# Designing an antibody against a DUF503 domain-containing protein

The target was a DUF503 domain-containing protein from the Terrabacteria group.

Target sequence: MVETTVRAIVGLLSVDLFISDALTLKDRRRVVKSLLDRLANRHNVAVADLGPDRANQATLAVTTVANEESHVHRVLDAALRLIKSEPRAVCESSSIEII

Starting Fv, with heavy (HC) and light (LC) chains each numbered sequentially: VH: QVQLKESGPGLVAPSQSLSITCTVSGFSLSDNEVNWVRQPPEKGLEWLGMIGSFGTTFYNSALKSRLSITKDNSKSQVFLKMNSLQTDDTARYYCAMFLYLDDIDYWGQGTLVTVSA VL: NIMMTQSPSSLAVSAGEKVTMSCKSSQSLFSITEGKYGLAWYQQKPGQSPKLLIYWASTRFSGVPDRFTGSGSGTDFTLTINSVQTEDLAVYYCHQYNDKETFGGGTKLEIK

Folding the sequences together gives this model.
Amino acid sequence: MVETTVRAIVGLLSVDLFISDALTLKDRRRVVKSLLDRLANRHNVAVADLGPDRANQATLAVTTVANEESHVHRVLDAALRLIKSEPRAVCESSSIEII
Amino acid sequence: QVQLKESGPGLVAPSQSLSITCTVSGFSLSDNEVNWVRQPPEKGLEWLGMIGSFGTTFYNSALKSRLSITKDNSKSQVFLKMNSLQTDDTARYYCAMFLYLDDIDYWGQGTLVTVSA
Amino acid sequence: NIMMTQSPSSLAVSAGEKVTMSCKSSQSLFSITEGKYGLAWYQQKPGQSPKLLIYWASTRFSGVPDRFTGSGSGTDFTLTINSVQTEDLAVYYCHQYNDKETFGGGTKLEIK
């Protein structure tokens, strides 16, 4: 059996957002959907809205896979910059984890 | 307007340590990476390492044992430290942003460091 | 580490001529995540910082004249200057960013 040298490195970016002027879940959905669509269109990432079901809060998950750890960090850094560019939301915390 | 500016000691004796500061403006270190690159006189470019937005560092494998990159987000400064300098460490040292995913590329003007007895 | 080899080390041409220079990597520069090659070309004029010309092997950076063209795939990449101008006097470096960063040794272009 020949051992493969191909590596898959998975990274997870978690971002907690405060959605400044959201009064309803519909207001929240509008901001979050816009962010998730832009992330997926701009970068090679998978994205999710992790809740909670509250108008002014959202936790977003962004994940990517690559064969080098430095590339995973660069993709997730780019994703974080896109999220932080959103004027309707404030990034309250963020973290990266290599899985 | 994005700017990066290196500030270093100019002249350093062999076996001493090099410390260079990259002061940035027009962007935040909390969501941008910074790279260090050097260029010996009349020679090519050599990547030294980088520090990411969360503080994770990556180094040139050949130099890793002598390098340390740190930053202070609140002061908009990135620091390069290199130990055990020798004369072949004489070079112009740059800090730069290689944000190809964002269509961004910025370089400082570089600072010359001469290692001489 | 990915090694980058550039050729020729230097060349001289007359203004208006076409120039081609080569960059070869020790392994494929294909980025699985991006579906593109992680290869850039830089121009460094005397006394200046490097300036980005091409990234992702063939994408021209903003403001770069269309006489500069990047091509290639796998491990073999080419920078072409279709009609060289006197201001193109520089050293040209290729740069891979798939696994950390590596620069080629440079190709010096002189204009006669």
């Amino acid at each position: 059996m020949v051992e493969t040298t191909v590596r898959a490195i998975v990274g997870l970016l978690s971002v907690d957002l405060f959605i400044s002027d959201a009064l309803t879940l519909k207001d929240r959905r509008r901001v979050v959907k816009s962010l998730l669509d832009r992330l997926a269109n701009r970068h090679n990432v998978a994205v999710a809205d992790l809740g909670p079901d509250r108008a002014n809060q959202a936790t977003l998950a962004v994940t990517t896979v690559a064969n080098e750890e430095s590339h995973v960090h660069r993709v997730l850094d780019a994703a974080l910059r896109l999220i932080k560019s959103e004027p309707r939301a404030v990034c309250e915390s963020s973290s990266i984890e290599i899985i | 307007q994005v700017q990066l500016k290196e500030s270093g000691p100019g002249l350093v004796a062999p076996s001493q340590s090099l410390s260079i500061t990259c002061t940035v403006s027009g962007f935040s270190l909390s969501d941008n990476e910074v790279n260090w690159v050097r260029q010996p006189p009349e020679k090519g470019l050599e990547w030294l390492g980088m520090i990411g937005s969360f503080g994770t560092t990556f180094y040139n494998s050949a130099l890793k044992s002598r390098l340390s990159i740190t930053k202070d987000n609140s002061k908009s400064q990135v620091f390069l430290k290199m130990n055990s300098l020798q004369t072949d460490d004489t070079a112009r040292y740059y800090c730069a942003m290689f944000l190809y995913l964002d269509d961004i590329d910025y370089w400082g003007q570089g600072t010359l460091v001469t290692v001489s007895a | 580490n990915i090694m980058m080899t550039q050729s020729p080390s230097s060349l001289a041409v007359s203004a208006g001529e076409k120039v081609t220079m080569s960059c070869k990597s020790s392994q494929s520069l294909f980025s699985i995540t991006e579906g593109k090659y992680g290869l850039a070309w830089y121009q460094q004029k005397p006394g200046q910082s490097p300036k980005l010309l091409i990234y992702w092997a063939s994408t021209r950076f903003s403001g770069v004249p269309d006489r500069f063209t990047g091509s290639g795939s796998g491990t073999d990449f080419t920078l072409t200057i279709n009609s060289v101008q006197t201001e193109d006097l520089a050293v040209y470096y290729c740069h891979q960013y798939n696994d950390k960063e590596t620069f080629g040794g440079g190709t010096k272009l002189e204009i006669k």

All structures and binding effects here were computed rather than measured, and may be mistaken.

## Around target R74, R81 and E68

The first design carried LC Y97T, replacing a tyrosine that grazed target R74. Against the starting antibody, which served as the working design, it was at a predicted disadvantage. No reliable pose emerged, and so faint a contact did not explain the loss.

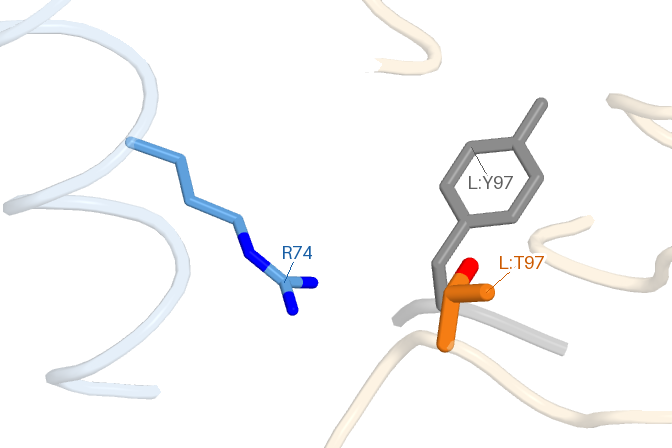
LC Y97T near target R74, with the old side chain gray, the new one orange and target residues blue. Only one of the repeated predictions is pictured each time, with dashes for its possible hydrogen bonds; the text follows the consensus of the predictions, so the two can differ.

Next came HC M50Q, at another residue on the fringe of target R74. The predicted call was no real change, so methionine stayed. Glutamine remained peripheral, while HC L101 and the LC Y97 backbone gained contact with that arginine and HC E33 stopped packing against it, perhaps an even trade.

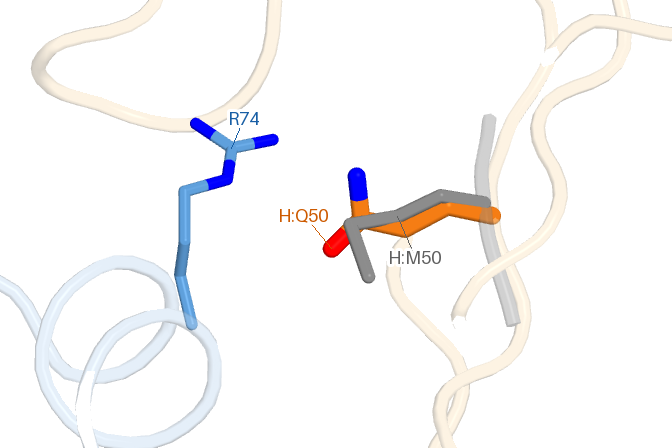
HC M50Q beside target R74.

HC N32D altered an asparagine that brushed target R81. Compared with the working design, the computed outcome was negative for binding. The pose was uncertain and the cause unclear, but an acid near an arginine was evidently no guarantee of improvement.

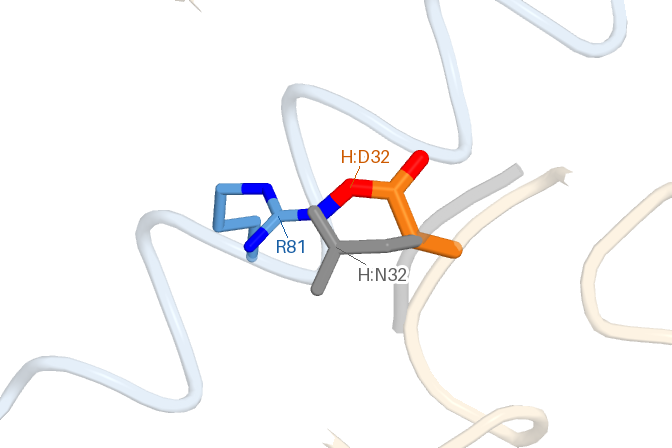
HC N32D beside target R81.

The binder was then altered by LC D99T, removing an aspartate that lay against the like-charged target E68. Its predicted grip loosened. Relieving repulsion might have been expected to help, and no dependable structure showed why it did not.

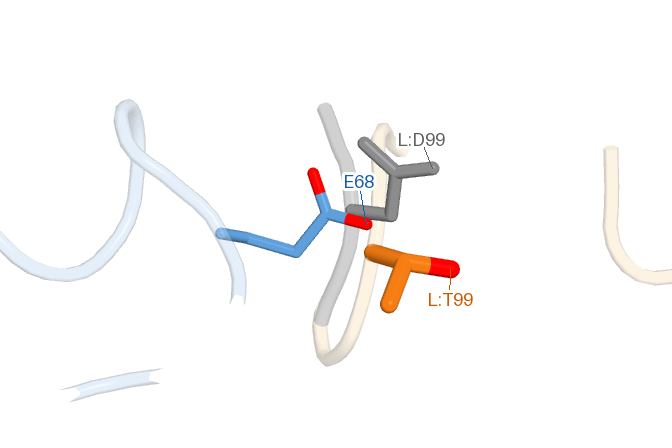
LC D99T beside target E68.

## The helical face from target E69 to K84

HC L101I changed a leucine that rested on target V75 and A78 and hydrogen-bonded through its backbone to target R42. Owing to this substitution, the modelled complex weakened, and its pose became doubtful. Isoleucine branches closer to the backbone, which may have suited this small hydrophobic patch less well.

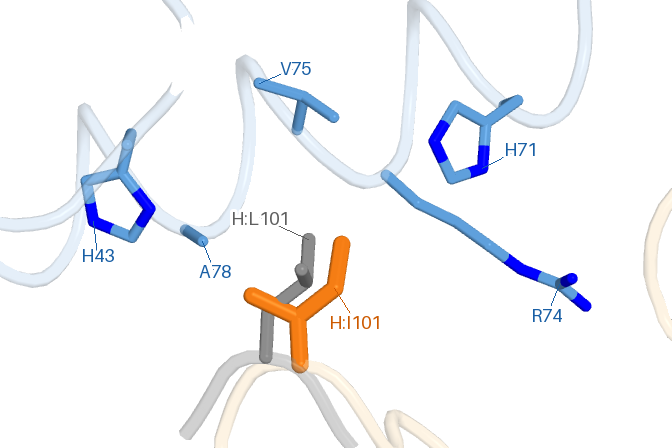
HC L101I among target H43, H71, R74, V75 and A78.

HC S30I/L99D/L101I repeated that substitution while replacing a serine hydrogen-bonded to target K84 and a leucine lying against target R81. Once these were in place, the antibody was predicted to bind more loosely, with no trustworthy pose. HC L101I could have accounted for the loss, so its companions could not be judged.

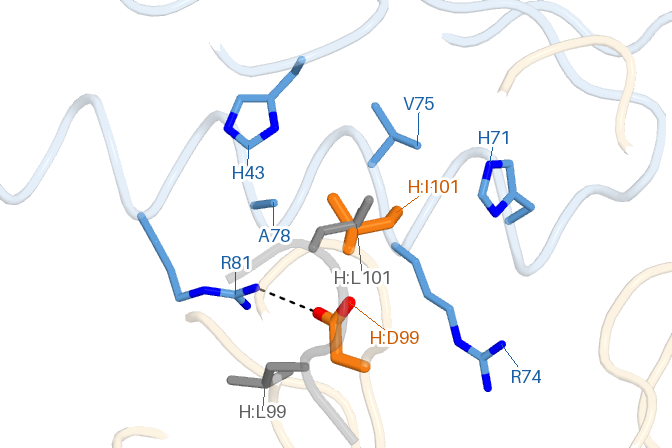
HC L99D/L101I with target residues including R74, V75, A78 and R81.

HC F58D removed a ring that covered target E69, S70 and H73. In the predicted comparison, the advantage went to the working design. The variant could not be placed confidently; aspartate probably sacrificed packing while bringing negative charge toward target E69.

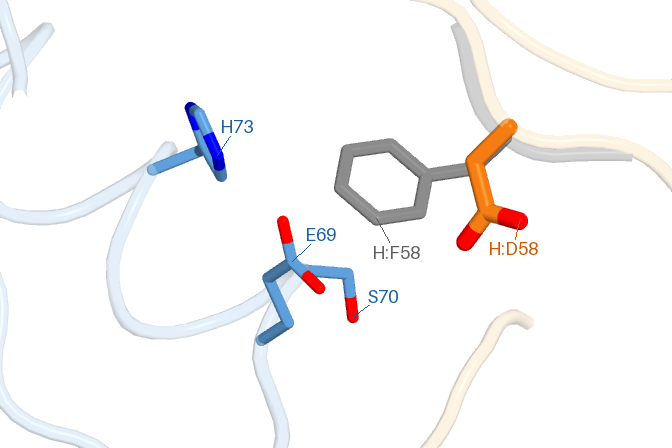
HC F58D laid onto the earlier design's pose, with target E69, S70 and H73.

HC S53A came next, at a serine that hydrogen-bonded to target D77 through both backbone and side chain. The predicted call was enhanced binding, and this became the working design. Alanine kept the backbone bond and packed against the aspartate. The hydroxyl's bond may not have repaid the cost of shedding water.

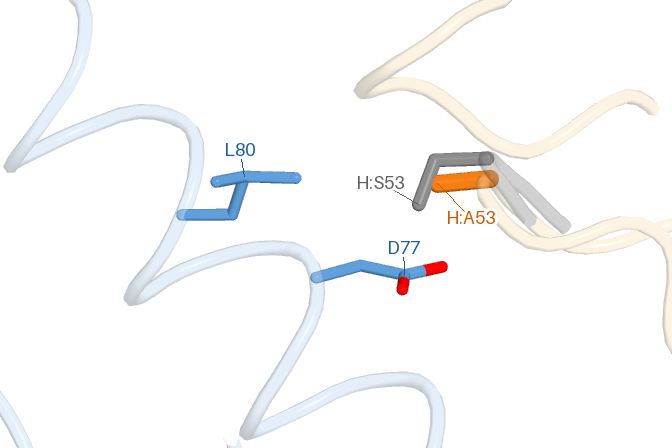
HC S53A beside target D77 and L80.

HC D102Y replaced an aspartate that formed a salt bridge with target R81. The computed outcome was strongly negative for binding. No reliable pose was found, but losing the charge pair and accommodating a bulky ring were both plausible costs.

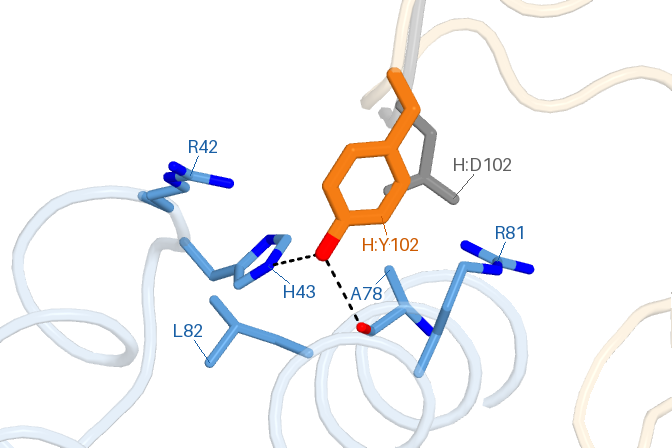
HC D102Y among target R42, H43, A78, R81 and L82.

## The light-chain loops and their heavy-chain counterparts

LC S31I altered a serine that scarcely reached target H71. The predicted grip tightened, and the substitution joined HC S53A in the working design. Isoleucine settled against the histidine, while LC T33 lost its packing with target N44 and H71 and its hydrogen bond to the target V65 backbone. Better nonpolar coverage of the ring apparently outweighed those losses.

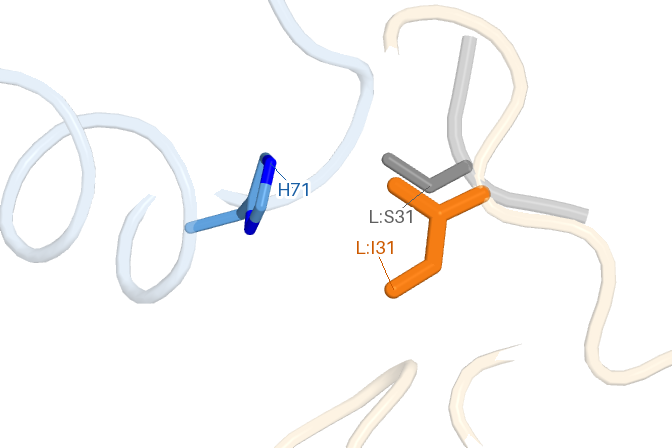
LC S31I beside target H71.

HC D31S shortened a residue that touched target L80, R81 and K84, with a backbone hydrogen bond to the arginine. With this change the modelled complex held about as before, and the substitution was not kept. Serine retained only the target L80 contact and the backbone bond, suggesting that the acid was dispensable.

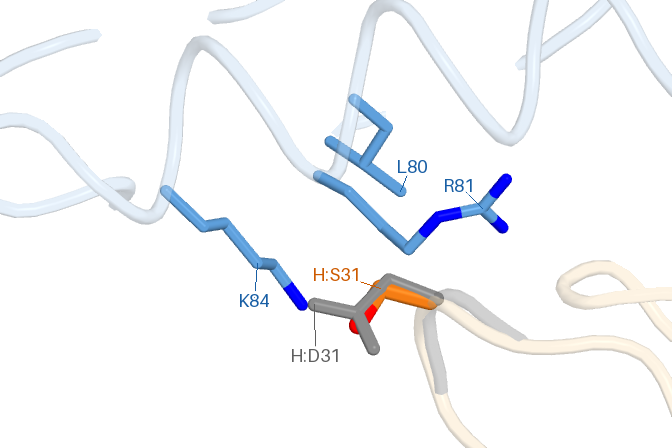
HC D31S with target L80, R81 and K84.

LC N98F enlarged a residue in marginal contact with target E68. Once it was introduced, the antibody was expected to bind much as before, so the working design stood. The ring lay against target N67 and E68, and LC K100 regained a backbone hydrogen bond to target S70 seen in the starting complex. These added contacts seemed to be worth little.

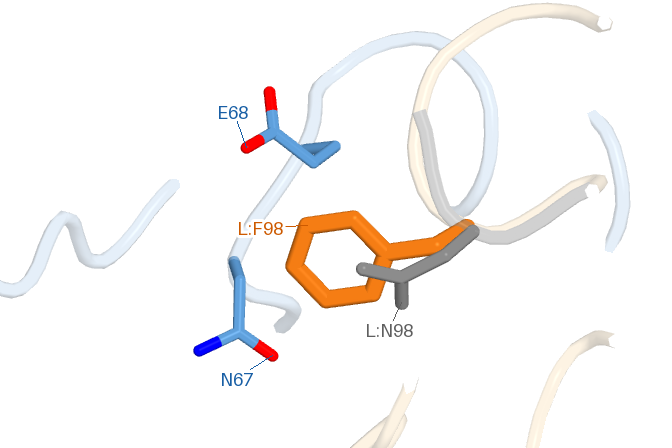
LC N98F beside target N67 and E68.

HC D103N was combined with LC Y97G/D99S. The old residues had, respectively, formed a salt bridge with target R42, grazed target R74 and pressed against target E68. The predicted advantage lay with the working design, by a wide margin. LC S99 hydrogen-bonded to the glutamate and the LC G97 backbone to target R74, but HC N103 made no lasting contact. The lost bridge or a more flexible glycine-containing loop might have been responsible, and both LC positions had already fared poorly when changed alone.

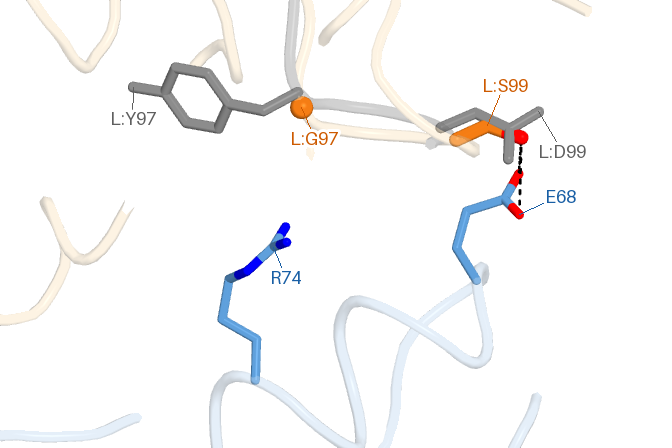
LC Y97G/D99S with target E68 and R74.

## CDR-H2 and the surrounding contacts

HC S30G/F54D/F58Y changed the serine bonded to target K84, the ring seated on target L13, L80, S94, S95 and I96, and the ring over target E69, S70 and H73. The predicted call was sharply reduced binding, without a credible pose. Putting a charge on the largely hydrophobic patch under HC F54 was a likely cause, though it was not isolated.

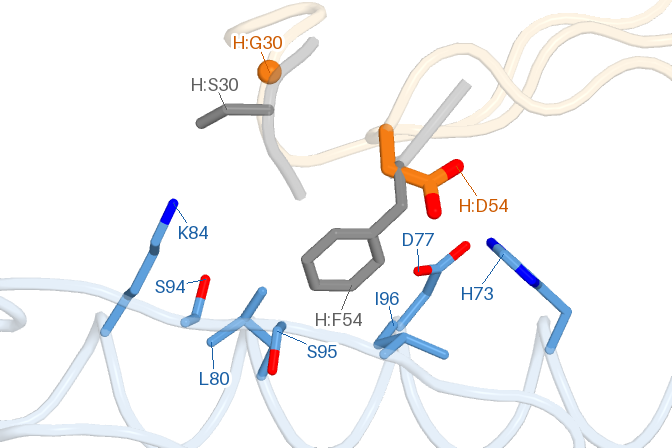
HC S30G/F54D with target residues including L80, K84, S94, S95 and I96.

HC F54L/F58Y revisited both rings alongside LC E101L, which replaced a glutamate salt-bridged to target R74. Against the working design, the computed outcome was heavily negative. HC Y58 kept its packing and added hydrogen bonds to target E69 and H73, but HC L54 no longer reached target L13 and LC L101 had no stable partner. Either loss could have dominated.

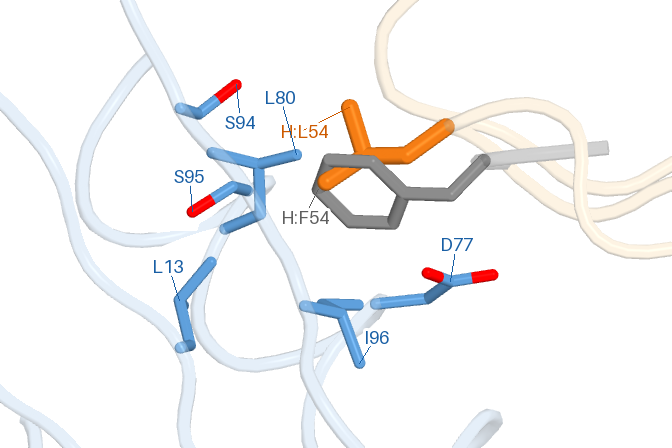
HC F54L among target L13, D77, L80, S94, S95 and I96.

HC F58L altered only the ring over target E69, S70 and H73. The predicted grip loosened greatly, leaving the pose unresolved. Since aspartate had also lost here, the site seemed to favor a broad aromatic face, which hydrophobicity alone could not replace.

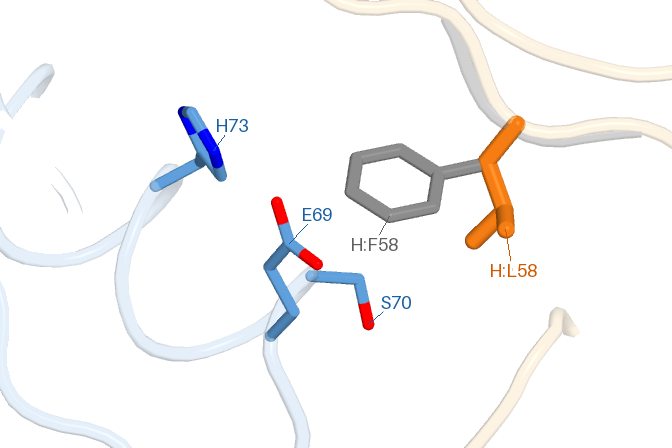
HC F58L laid onto the earlier design's pose, with target E69, S70 and H73.

HC D31T/G52F/L99D replaced the aspartate against target L80, R81 and K84, a glycine that just reached target D77, and the leucine on target R81. Owing to these substitutions, the modelled complex strengthened, and all were carried forward. HC T31 preserved the earlier contacts, HC F52 spread across target S70, H73, R74 and D77, and HC D99 packed against target R74 and formed a salt bridge with target R81. HC N32 also gained a hydrogen bond to target R81, and HC D102 a salt bridge to target R42. Both filled space and better charge pairing may have helped, but no single substitution could be credited.

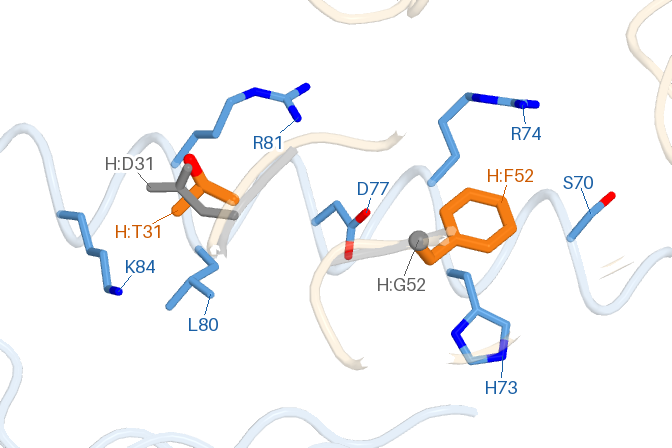
HC D31T/G52F with target S70, H73, R74, D77, L80, R81 and K84.

HC F54W enlarged the ring on target L13, L80, S94, S95 and I96. Once it was made, the antibody was predicted to bind far more loosely, and phenylalanine stayed. Tryptophan touched target D77 but lost target S94 and S95, while HC A53 stopped packing against that aspartate. The larger ring probably could not sit in the same way.

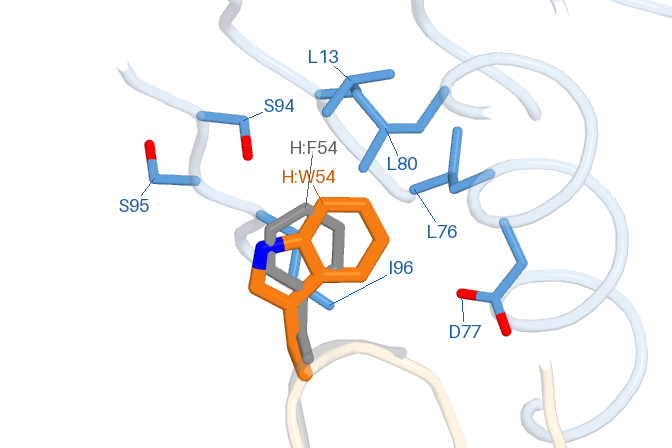
HC F54W among target L13, L76, D77, L80, S94, S95 and I96.

## The interface as a whole

The best design combined HC D31T/G52F/S53A/L99D with LC S31I. It had a confidently modelled interface and was predicted to bind far better than the start.

Final sequence: VH: QVQLKESGPGLVAPSQSLSITCTVSGFSLSTNEVNWVRQPPEKGLEWLGMIFAFGTTFYNSALKSRLSITKDNSKSQVFLKMNSLQTDDTARYYCAMFDYLDDIDYWGQGTLVTVSA VL: NIMMTQSPSSLAVSAGEKVTMSCKSSQSLFIITEGKYGLAWYQQKPGQSPKLLIYWASTRFSGVPDRFTGSGSGTDFTLTINSVQTEDLAVYYCHQYNDKETFGGGTKLEIK

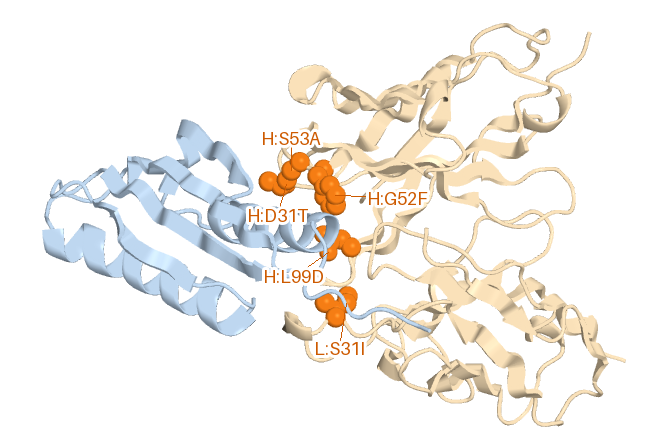
The whole final complex, with the target pale blue, the binder pale orange and side chains that differ from the start as orange spheres.

The predictions favored aromatic coverage by CDR-H2: HC F52 and HC F58 along the target helix, and HC F54 on the patch around target L13, L80 and I96. Nonpolar residues of suitable shape completed the packing, with HC A53 against target D77, HC L101 on target V75 and A78, and LC I31 on target H71. They also favored acids facing the target's arginines, with HC E33 and LC E101 at target R74, HC D99 and HC D102 at target R81, and the latter also at target R42.

HC positions 31 and 50 and LC position 98 tolerated the changes tried. The predictions argued against resizing HC F54, removing the ring at HC F58 or LC Y97, moving the branch of HC L101, and giving up salt-bridging acids. They also favored leaving HC N32 and LC D99 alone, even though nearby target charges made substitution look attractive.